# Mutating a minibinder against a bacterial AraC family regulator

The target is a bacterial AraC family transcriptional regulator.

Target sequence: MTLNIENMVCDRCIMVVDSLLRRLGYTVSSVTLGSAQIAESLDSDALASLAGELHNLGFELIEDAAKLTAQKVKTLLIGLARSGSGTRLKLSAWLEERTGVDYRTLVSAFSAVEGRTIENYFISQKIEYVKELLDYGRLTASEIAYRTGYSSVAHLSRQFRAVTGMTVTQYRLGGRRRPLDKV

Starting binder: GLSEETLAQLQSNLDDMKAYEPELAKEFQSKVDNAEELTEAQAAALIDQMFDELMKNPDYKYWLMNQ

The two are predicted to dock like this:
């Protein structure tokens, strides 16, 4: 695949990028100013890690890396939203730990691709999981808040309404407005 | 009697209102203090009214959508 790399402006930059790619285990076909060609096709995890390594050296991946970085962040946030324990870390520190990428780089890539904040996306994923738990019909609001990492039922209820446009109670009743026997 | 969940939502909306709309919080304080006199339907309407007022504040709306 082709890696588009910003700030590669000299022959020393070519050597540094070539050395990095080989150290990470990639099969490097060529490195030129602003570009590298490798034999591998990188998944979101590998591209996010590579973007972080390049950033630490003063370079930036462009476009393809932003899409894969955004995909990795989305996958991590879906998993976090659905975990029963959440995390004690601030979201920024948690994402840096899991990606190896500076948070400002994650924010820039995510905003460019998704057109929204990481925090707003995470809230949406928590609310999607809340809907799934409500659809199962076996859990109280308190149990759902606990499982989805909300500090209180009140906080969950307010975010649920802000995101969906309806209350938790309205959502439960709306799921019952279409009895299958009446279709 | 109101459920514990309903009373907690009333108090939480009042706390947010104290932070973002302190003059409105004064108007709602007595209503929340006397909430045990309400039916569940009346309490739900009060919760909705407080939320609608809070969402008129753009700083609160931004915080809630990004917190």
């Amino acid at each position: 695949m082709t890696l588009n790399i910003e700030n590669m402006v000299c022959d020393r930059c070519i050597m540094v990028v070539d050395s990095l790619l080989r150290r990470l285990g990639y099969t490097v076909s060529s490195v030129t100013l602003g570009s590298a060609q490798i034999a591998e096709s990188l998944d979101s995890d590998a591209l996010a890690s590579l973007a972080g390594e390049l950033h630490n050296l003063g370079f930036e991946l462009i476009e393809d890396a932003a899409k894969l970085t955004a995909q990795k962040v989305k996958t991590l946030l879906i998993g976090l939203a659905r975990s029963g324990s959440g995390t004690r870390l601030k979201l920024s520190a948690w994402l840096e730990e899991r990606t190896g990428v500076d948070y400002r780089t994650l924010v820039s890539a995510f905003s460019a691709v998704e057109g929204r904040t990481i925090e707003n996306y995470f809230i949406s994923q928590k609310i999607e999981y809340v809907k799934e738990l409500l659809d199962y019909g076996r859990l109280t609001a308190s149990e759902i808040a606990y499982r989805t990492g909300y500090s209180s039922v009140a906080h969950l209820s307010r975010q649920f309404r802000a995101v969906t446009g309806m209350t938790v109670t309205q959502y439960r009743l709306g799921g019952r407005r279409r009895p299958l026997d009446k279709v | 009697g109101l459920s514990e969940e309903t009373l907690a939502q009333l108090q939480s909306n009042l706390d947010d209102m104290k932070a973002y709309e302190p003059e409105l919080a004064k108007e709602f304080q007595s209503k929340v203090d006397n909430a045990e006199e309400l039916t569940e339907a009346q309490a739900a309407a009060l919760i909705d009214q407080m939320f609608d007022e809070l969402m008129k504040n753009p700083d609160y709306k931004y915080w809630l959508m990004n917190q």

Every structure and outcome here is a computed prediction, untested by experiment.

## Trial 1: lysine in place of Ala8

The binder's Ala8, in helix 1, only grazes the target's Ala154. What does a long, positive side chain do here?

Result: The mutation is expected to hurt. The model finds no reliable pose, which so faint a contact does not explain.

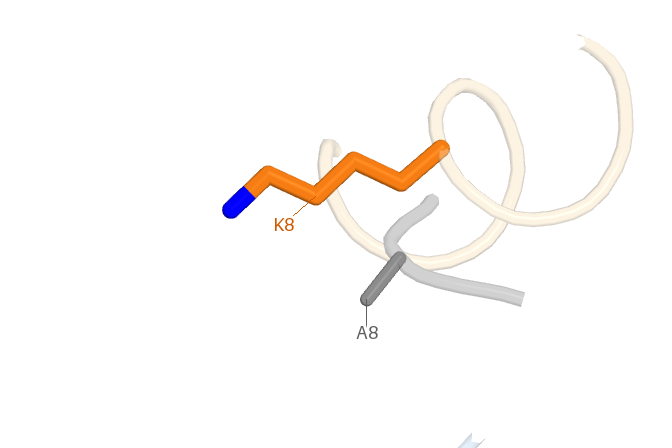
Lysine in place of Ala8, with the old side chain gray and the new orange; target residues, blue in other close-ups, are too distant to draw. Throughout, dashed lines are the polar contacts of just the one model drawn; some don't hold up in repeat predictions, and the text doesn't count them.

## Trial 2: tyrosine in place of Leu64, phenylalanine in place of Met65

In binder helix 4, Leu64 rests against the target's Arg158, Gln159 and Ala162, and Met65 against Ala162 and Val163. Their backbones hydrogen-bond to Gln159 and Asn120, respectively. How do two aromatic rings fare?

Result: This variant is expected to be a weaker binder, and its placement is uncertain. Either ring could be responsible.

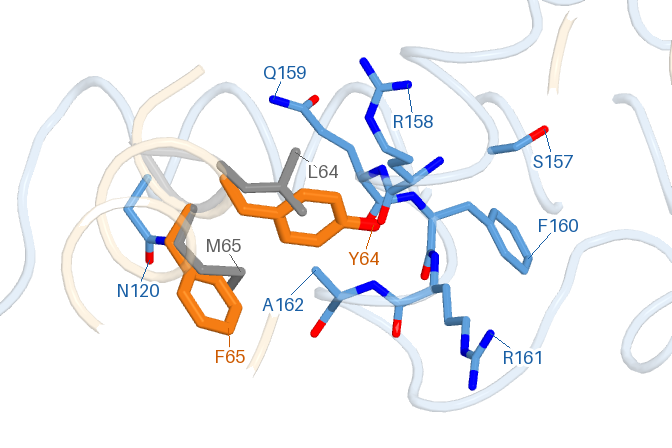
Tyr64 and Phe65 overlaid on the earlier pose, near the target's Asn120, Arg158, Gln159 and Ala162.

## Trial 3: tyrosine in place of Leu64

What happens if only the binder's Leu64, lying against the target's Arg158, Gln159 and Ala162, changes?

Result: Tyrosine alone is predicted to weaken binding, with no dependable pose. Its ring may be too large for leucine's space.

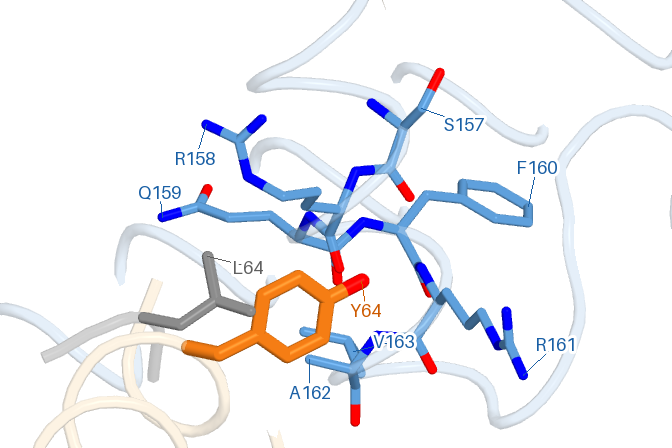
Tyr64 overlaid on the earlier pose, beside the target's Arg158, Gln159 and Ala162.

## Trial 4: glutamate in place of Phe51, tryptophan in place of Gln67

Phe51, in binder helix 3, lies across the target's Arg158, Arg161 and Ala162. The terminal Gln67 brushes the target's Ile123, His155 and Gln159. Do an acid and a large ring suit these spots?

Result: The pair comes out behind in the prediction, without a clear pose. Glutamate may be a poor substitute for a ring covering the arginines' hydrocarbon stems, though tryptophan could also be at fault.

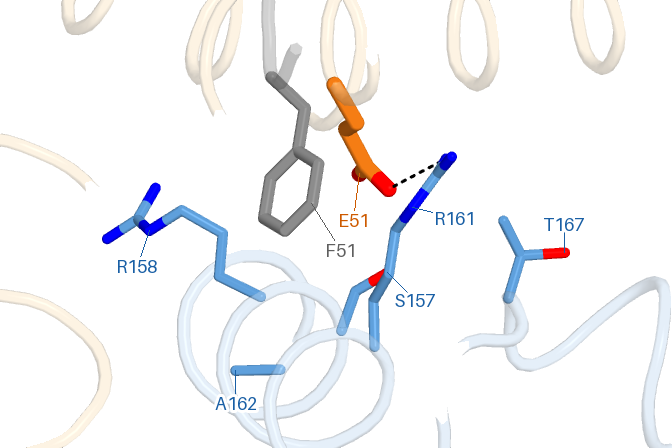
Glutamate in place of Phe51, near the target's Arg158, Arg161 and Ala162.

## Trial 5: tryptophan in place of Asp52

Asp52, in binder helix 3, forms a salt bridge with the target's Arg161. Can a ring stand in for the charge?

Result: By the model, this design is less likely to bind, and it docks uncertainly. The lost charge pairing is a plausible cause.

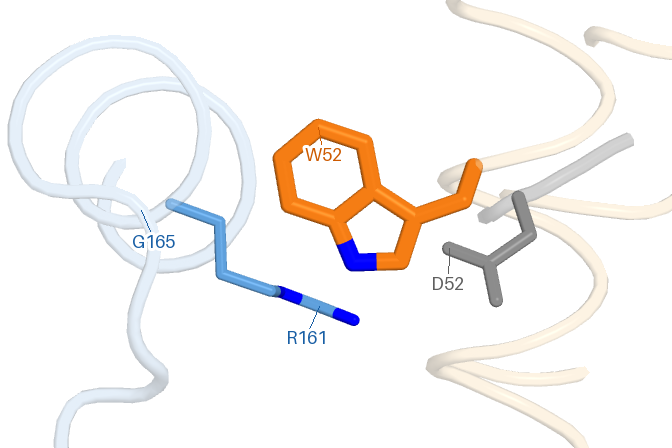
Tryptophan in place of Asp52, with the target's Arg161 and Gly165.

## Trial 6: phenylalanine in place of Met65

The binder's Met65 sits against the target's Ala162 and Val163. How does phenylalanine do on its own?

Result: It is expected to hurt, and no convincing pose emerges. Methionine's flexible, nonpolar chain may fit this patch especially well.

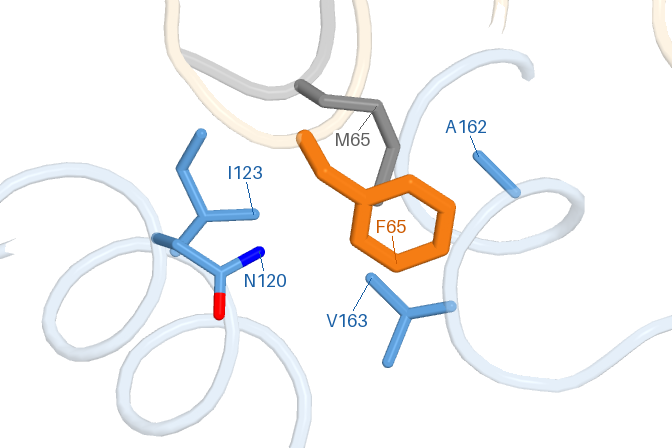
Phenylalanine in place of Met65, near the target's Asn120, Ile123, Ala162 and Val163.

## Trial 7: arginine in place of Tyr60, leucine in place of Asn66

In binder helix 4, Tyr60 hydrogen-bonds to the target's Arg158, and Asn66 to its Thr117. What follows when both change?

Result: Predicted binding weakens, and the pose is unresolved. Arginine may repel Arg158, and leucine's side chain cannot hydrogen-bond, but their effects cannot be separated.

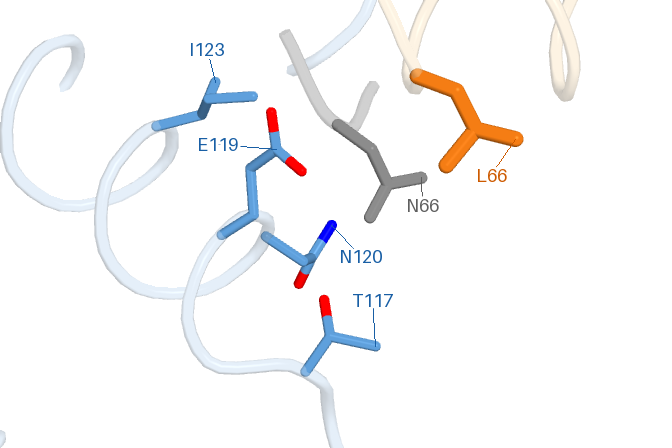
Leucine in place of Asn66, near the target's Thr117, Glu119 and Asn120.

## Trial 8: serine in place of Ala8, phenylalanine in place of Met65

The binder's Ala8 skims the target's Ala154, while Met65 meets Ala162 and Val163. Does serine change how the phenylalanine fares?

Result: This pair also falls behind in the prediction, with no settled pose. Phe65, unfavorable alone, may be explanation enough.

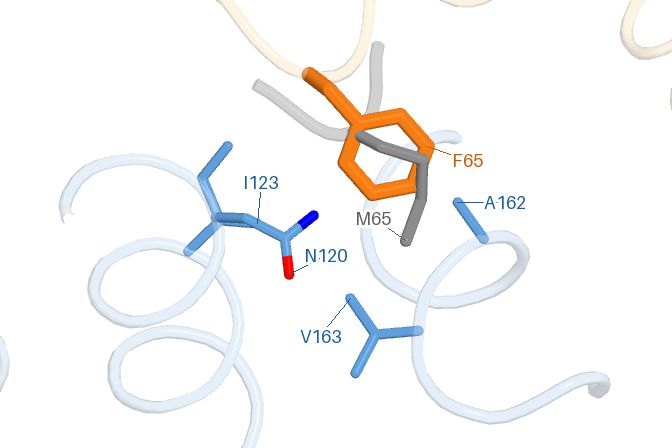
Phe65 in the variant with Ser8, near the target's Ala162 and Val163.

## Trial 9: serine in place of Glu5, valine in place of Ala8

In binder helix 1, Glu5 leans on the target's Val153, and Ala8 just reaches Ala154. What does shortening one and enlarging the other do?

Result: The model expects a weaker binder and cannot place it confidently. Serine may give up packing against Val153, though valine could contribute too.

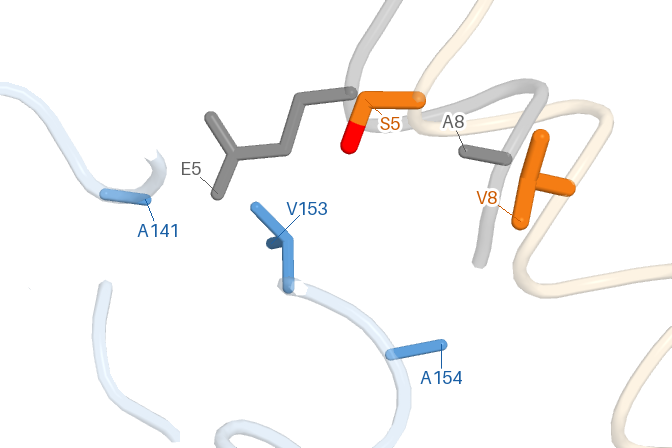
Ser5 and Val8 with the target's Ala141, Val153 and Ala154.

## Trial 10: tyrosine in place of Trp63

Trp63, in binder helix 4, has no consistent contact with the target. Does a smaller ring matter?

Result: The mutation is expected to help and is carried forward. Tyr63 makes no lasting contact either, so contacts do not explain the gain. It might influence how helix 4 sits.

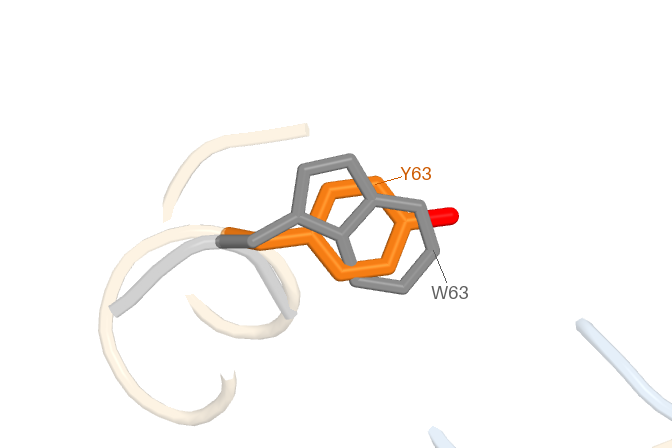
Tyrosine in place of Trp63, with no target residue near enough to draw.

## Trial 11: arginine in place of Leu64

The best design so far, now carrying Tyr63, still sets Leu64 against the target's Arg158, Gln159 and Ala162. What about a charged side chain?

Result: Arginine is predicted to weaken binding sharply, leaving no trustworthy pose. Like tyrosine, it is larger and more polar than leucine, and it may also repel Arg158.

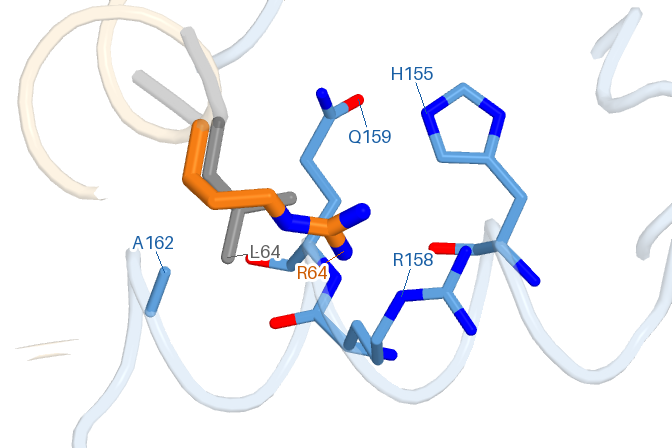
Arg64 overlaid on the earlier pose, near the target's His155, Arg158, Gln159 and Ala162.

## Trial 12: tryptophan in place of Leu64, methionine in place of Asn66

The binder's Leu64 nestles beside the target's Ala162, and Asn66 hydrogen-bonds to Thr117. How do two larger hydrophobic residues fare?

Result: They come out far behind in the prediction, with the docking in doubt. Crowding at position 64 would fit the earlier trials, but losing asparagine's polar group may add to the cost.

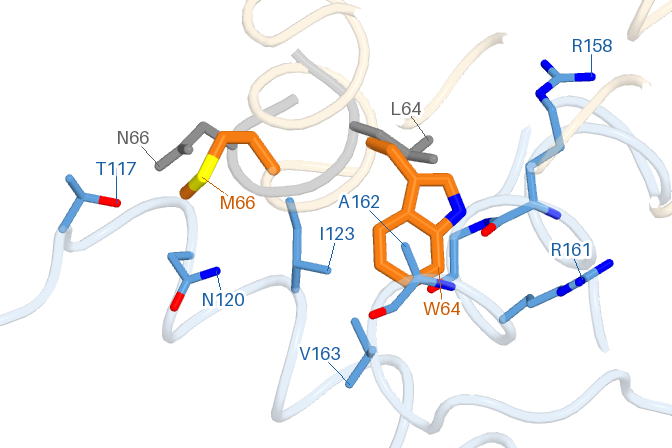
Trp64 and Met66 overlaid on the earlier pose, near the target's Thr117, Asn120, Gln159 and Ala162.

## Trial 13: glutamate in place of Asp16, methionine in place of Gln67

Asp16, in binder helix 1, forms a salt bridge with the target's Arg158, while Gln67 lightly touches Ile123, His155 and Gln159. What do a longer acid and a nonpolar end bring?

Result: This design is expected to be a much stronger binder, and both mutations are kept. Glu16 retains the salt bridge and now also packs against Arg158, while Met67 stays as peripheral as glutamine. The contacts point to glutamate's extra carbon, although neither mutation is tested alone.

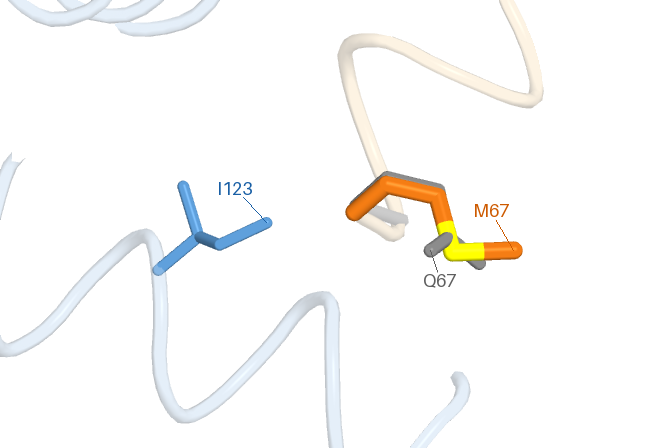
Methionine in place of Gln67, beside the target's Ile123.

## Trial 14: tryptophan in place of Glu5, methionine in place of Phe51

In the best design so far, Glu5 meets the target's Val153, and Phe51 covers Arg158, Arg161 and Ala162. What happens when one gains a ring and the other loses one?

Result: The variant is far less likely to bind, by the model, and its pose shifts. Trp5 contacts the target's Leu134, Ala141, Ile144, Val153, Leu156, Val168 and Arg172. The binder's Glu4, Thr6 and Gln9 gain hydrogen bonds to the target's Ala141 backbone, Thr169 and Ser157, respectively.

However, Met51 packs only against Arg158, and the binder's Ser12 and Glu16 lose their bonds to that arginine. The new contacts apparently cannot repay those losses.

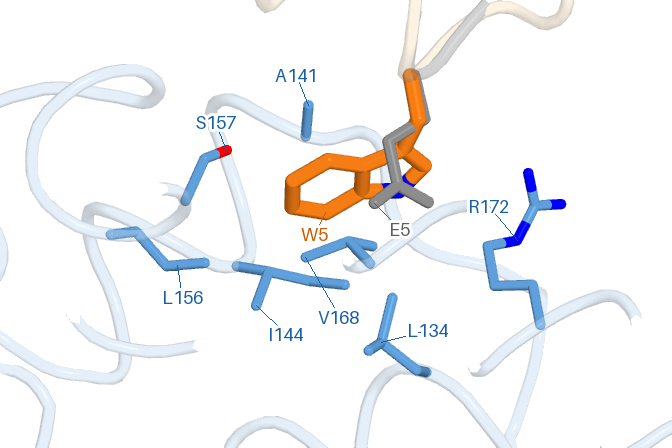
Trp5 near the target's Leu134, Ile144, Leu156 and Val168, with the old binder overlaid on the new pose.

## Trial 15: isoleucine in place of Glu5, serine in place of Met65

The binder's Glu5 rests on the target's Val153. Met65 now packs against Ala162 alone, its backbone still bonded to Asn120. Do a branched residue and a small polar one suit them?

Result: The pair is expected to hurt badly and yields no firm pose. Serine probably cannot reproduce methionine's packing, but isoleucine's share is unknown.

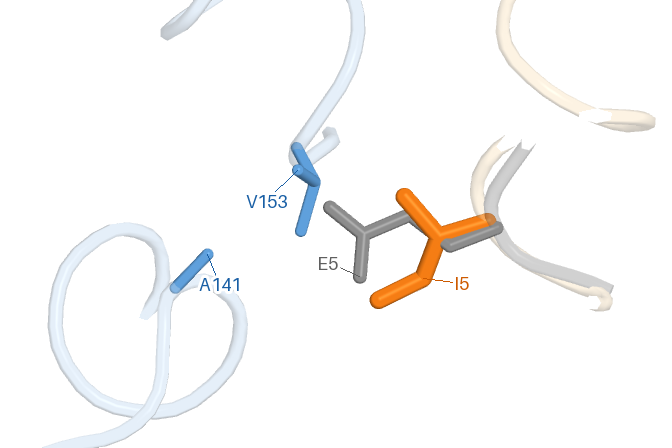
Ile5 overlaid on the earlier pose, near the target's Ala141 and Val153.

## Trial 16: lysine in place of Ala8, glutamine in place of Met67

The binder's Ala8 now has no regular target contact, and Met67 only skims the target's Ile123, His155 and Gln159. How does lysine fare with the original glutamine restored?

Result: The pair is predicted to strengthen binding and is kept. Lys8 makes no persistent contact and Gln67 brushes the same residues, so contacts offer no explanation. Lysine was unfavorable in the starting binder, suggesting that its effect depends on the surrounding sequence.

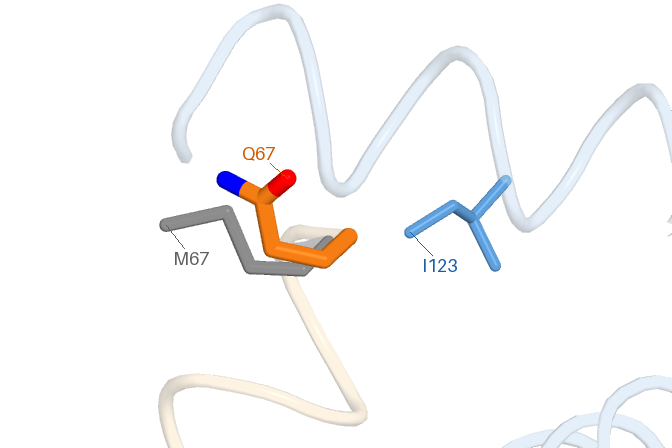
Glutamine in place of Met67, beside the target's Ile123.

## What this target wants from a binder

The best design overall comes from trial 16 and carries Lys8, Glu16 and Tyr63. It comes out far ahead of the start in the prediction, with a confidently modelled interface.

Final binder: GLSEETLKQLQSNLDEMKAYEPELAKEFQSKVDNAEELTEAQAAALIDQMFDELMKNPDYKYYLMNQ

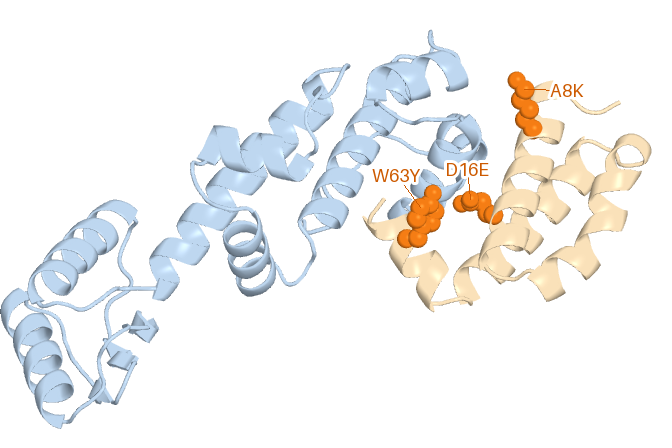
The final complex, with the target pale blue, the binder pale orange and side chains that differ from the start as orange spheres.

The predictions favor surrounding two target arginines. Arg158 takes a salt bridge from the binder's Glu16 and hydrogen bonds from Ser12, Asn13 and Tyr60. Arg161 pairs with the acidic Asp48 and Asp52, and Phe51's ring lies across both arginines.

Around the target's Ala162, the model prefers the binder's medium-sized, nonpolar Leu64 and Met65, whose backbones bond to Gln159 and Asn120. At the edges, the binder's polar Asn66 bonds to the target's Thr117, and Glu5 rests on Val153. Tyr63 is favored without steady target contact.

The predictions argue against larger residues at binder position 64, phenylalanine at 65, tryptophan in place of Asp52, and gaining contacts elsewhere at the expense of those with Arg158. Replacing Glu5, Phe51, Tyr60 or Asn66 also looks risky, although each was changed only alongside another mutation.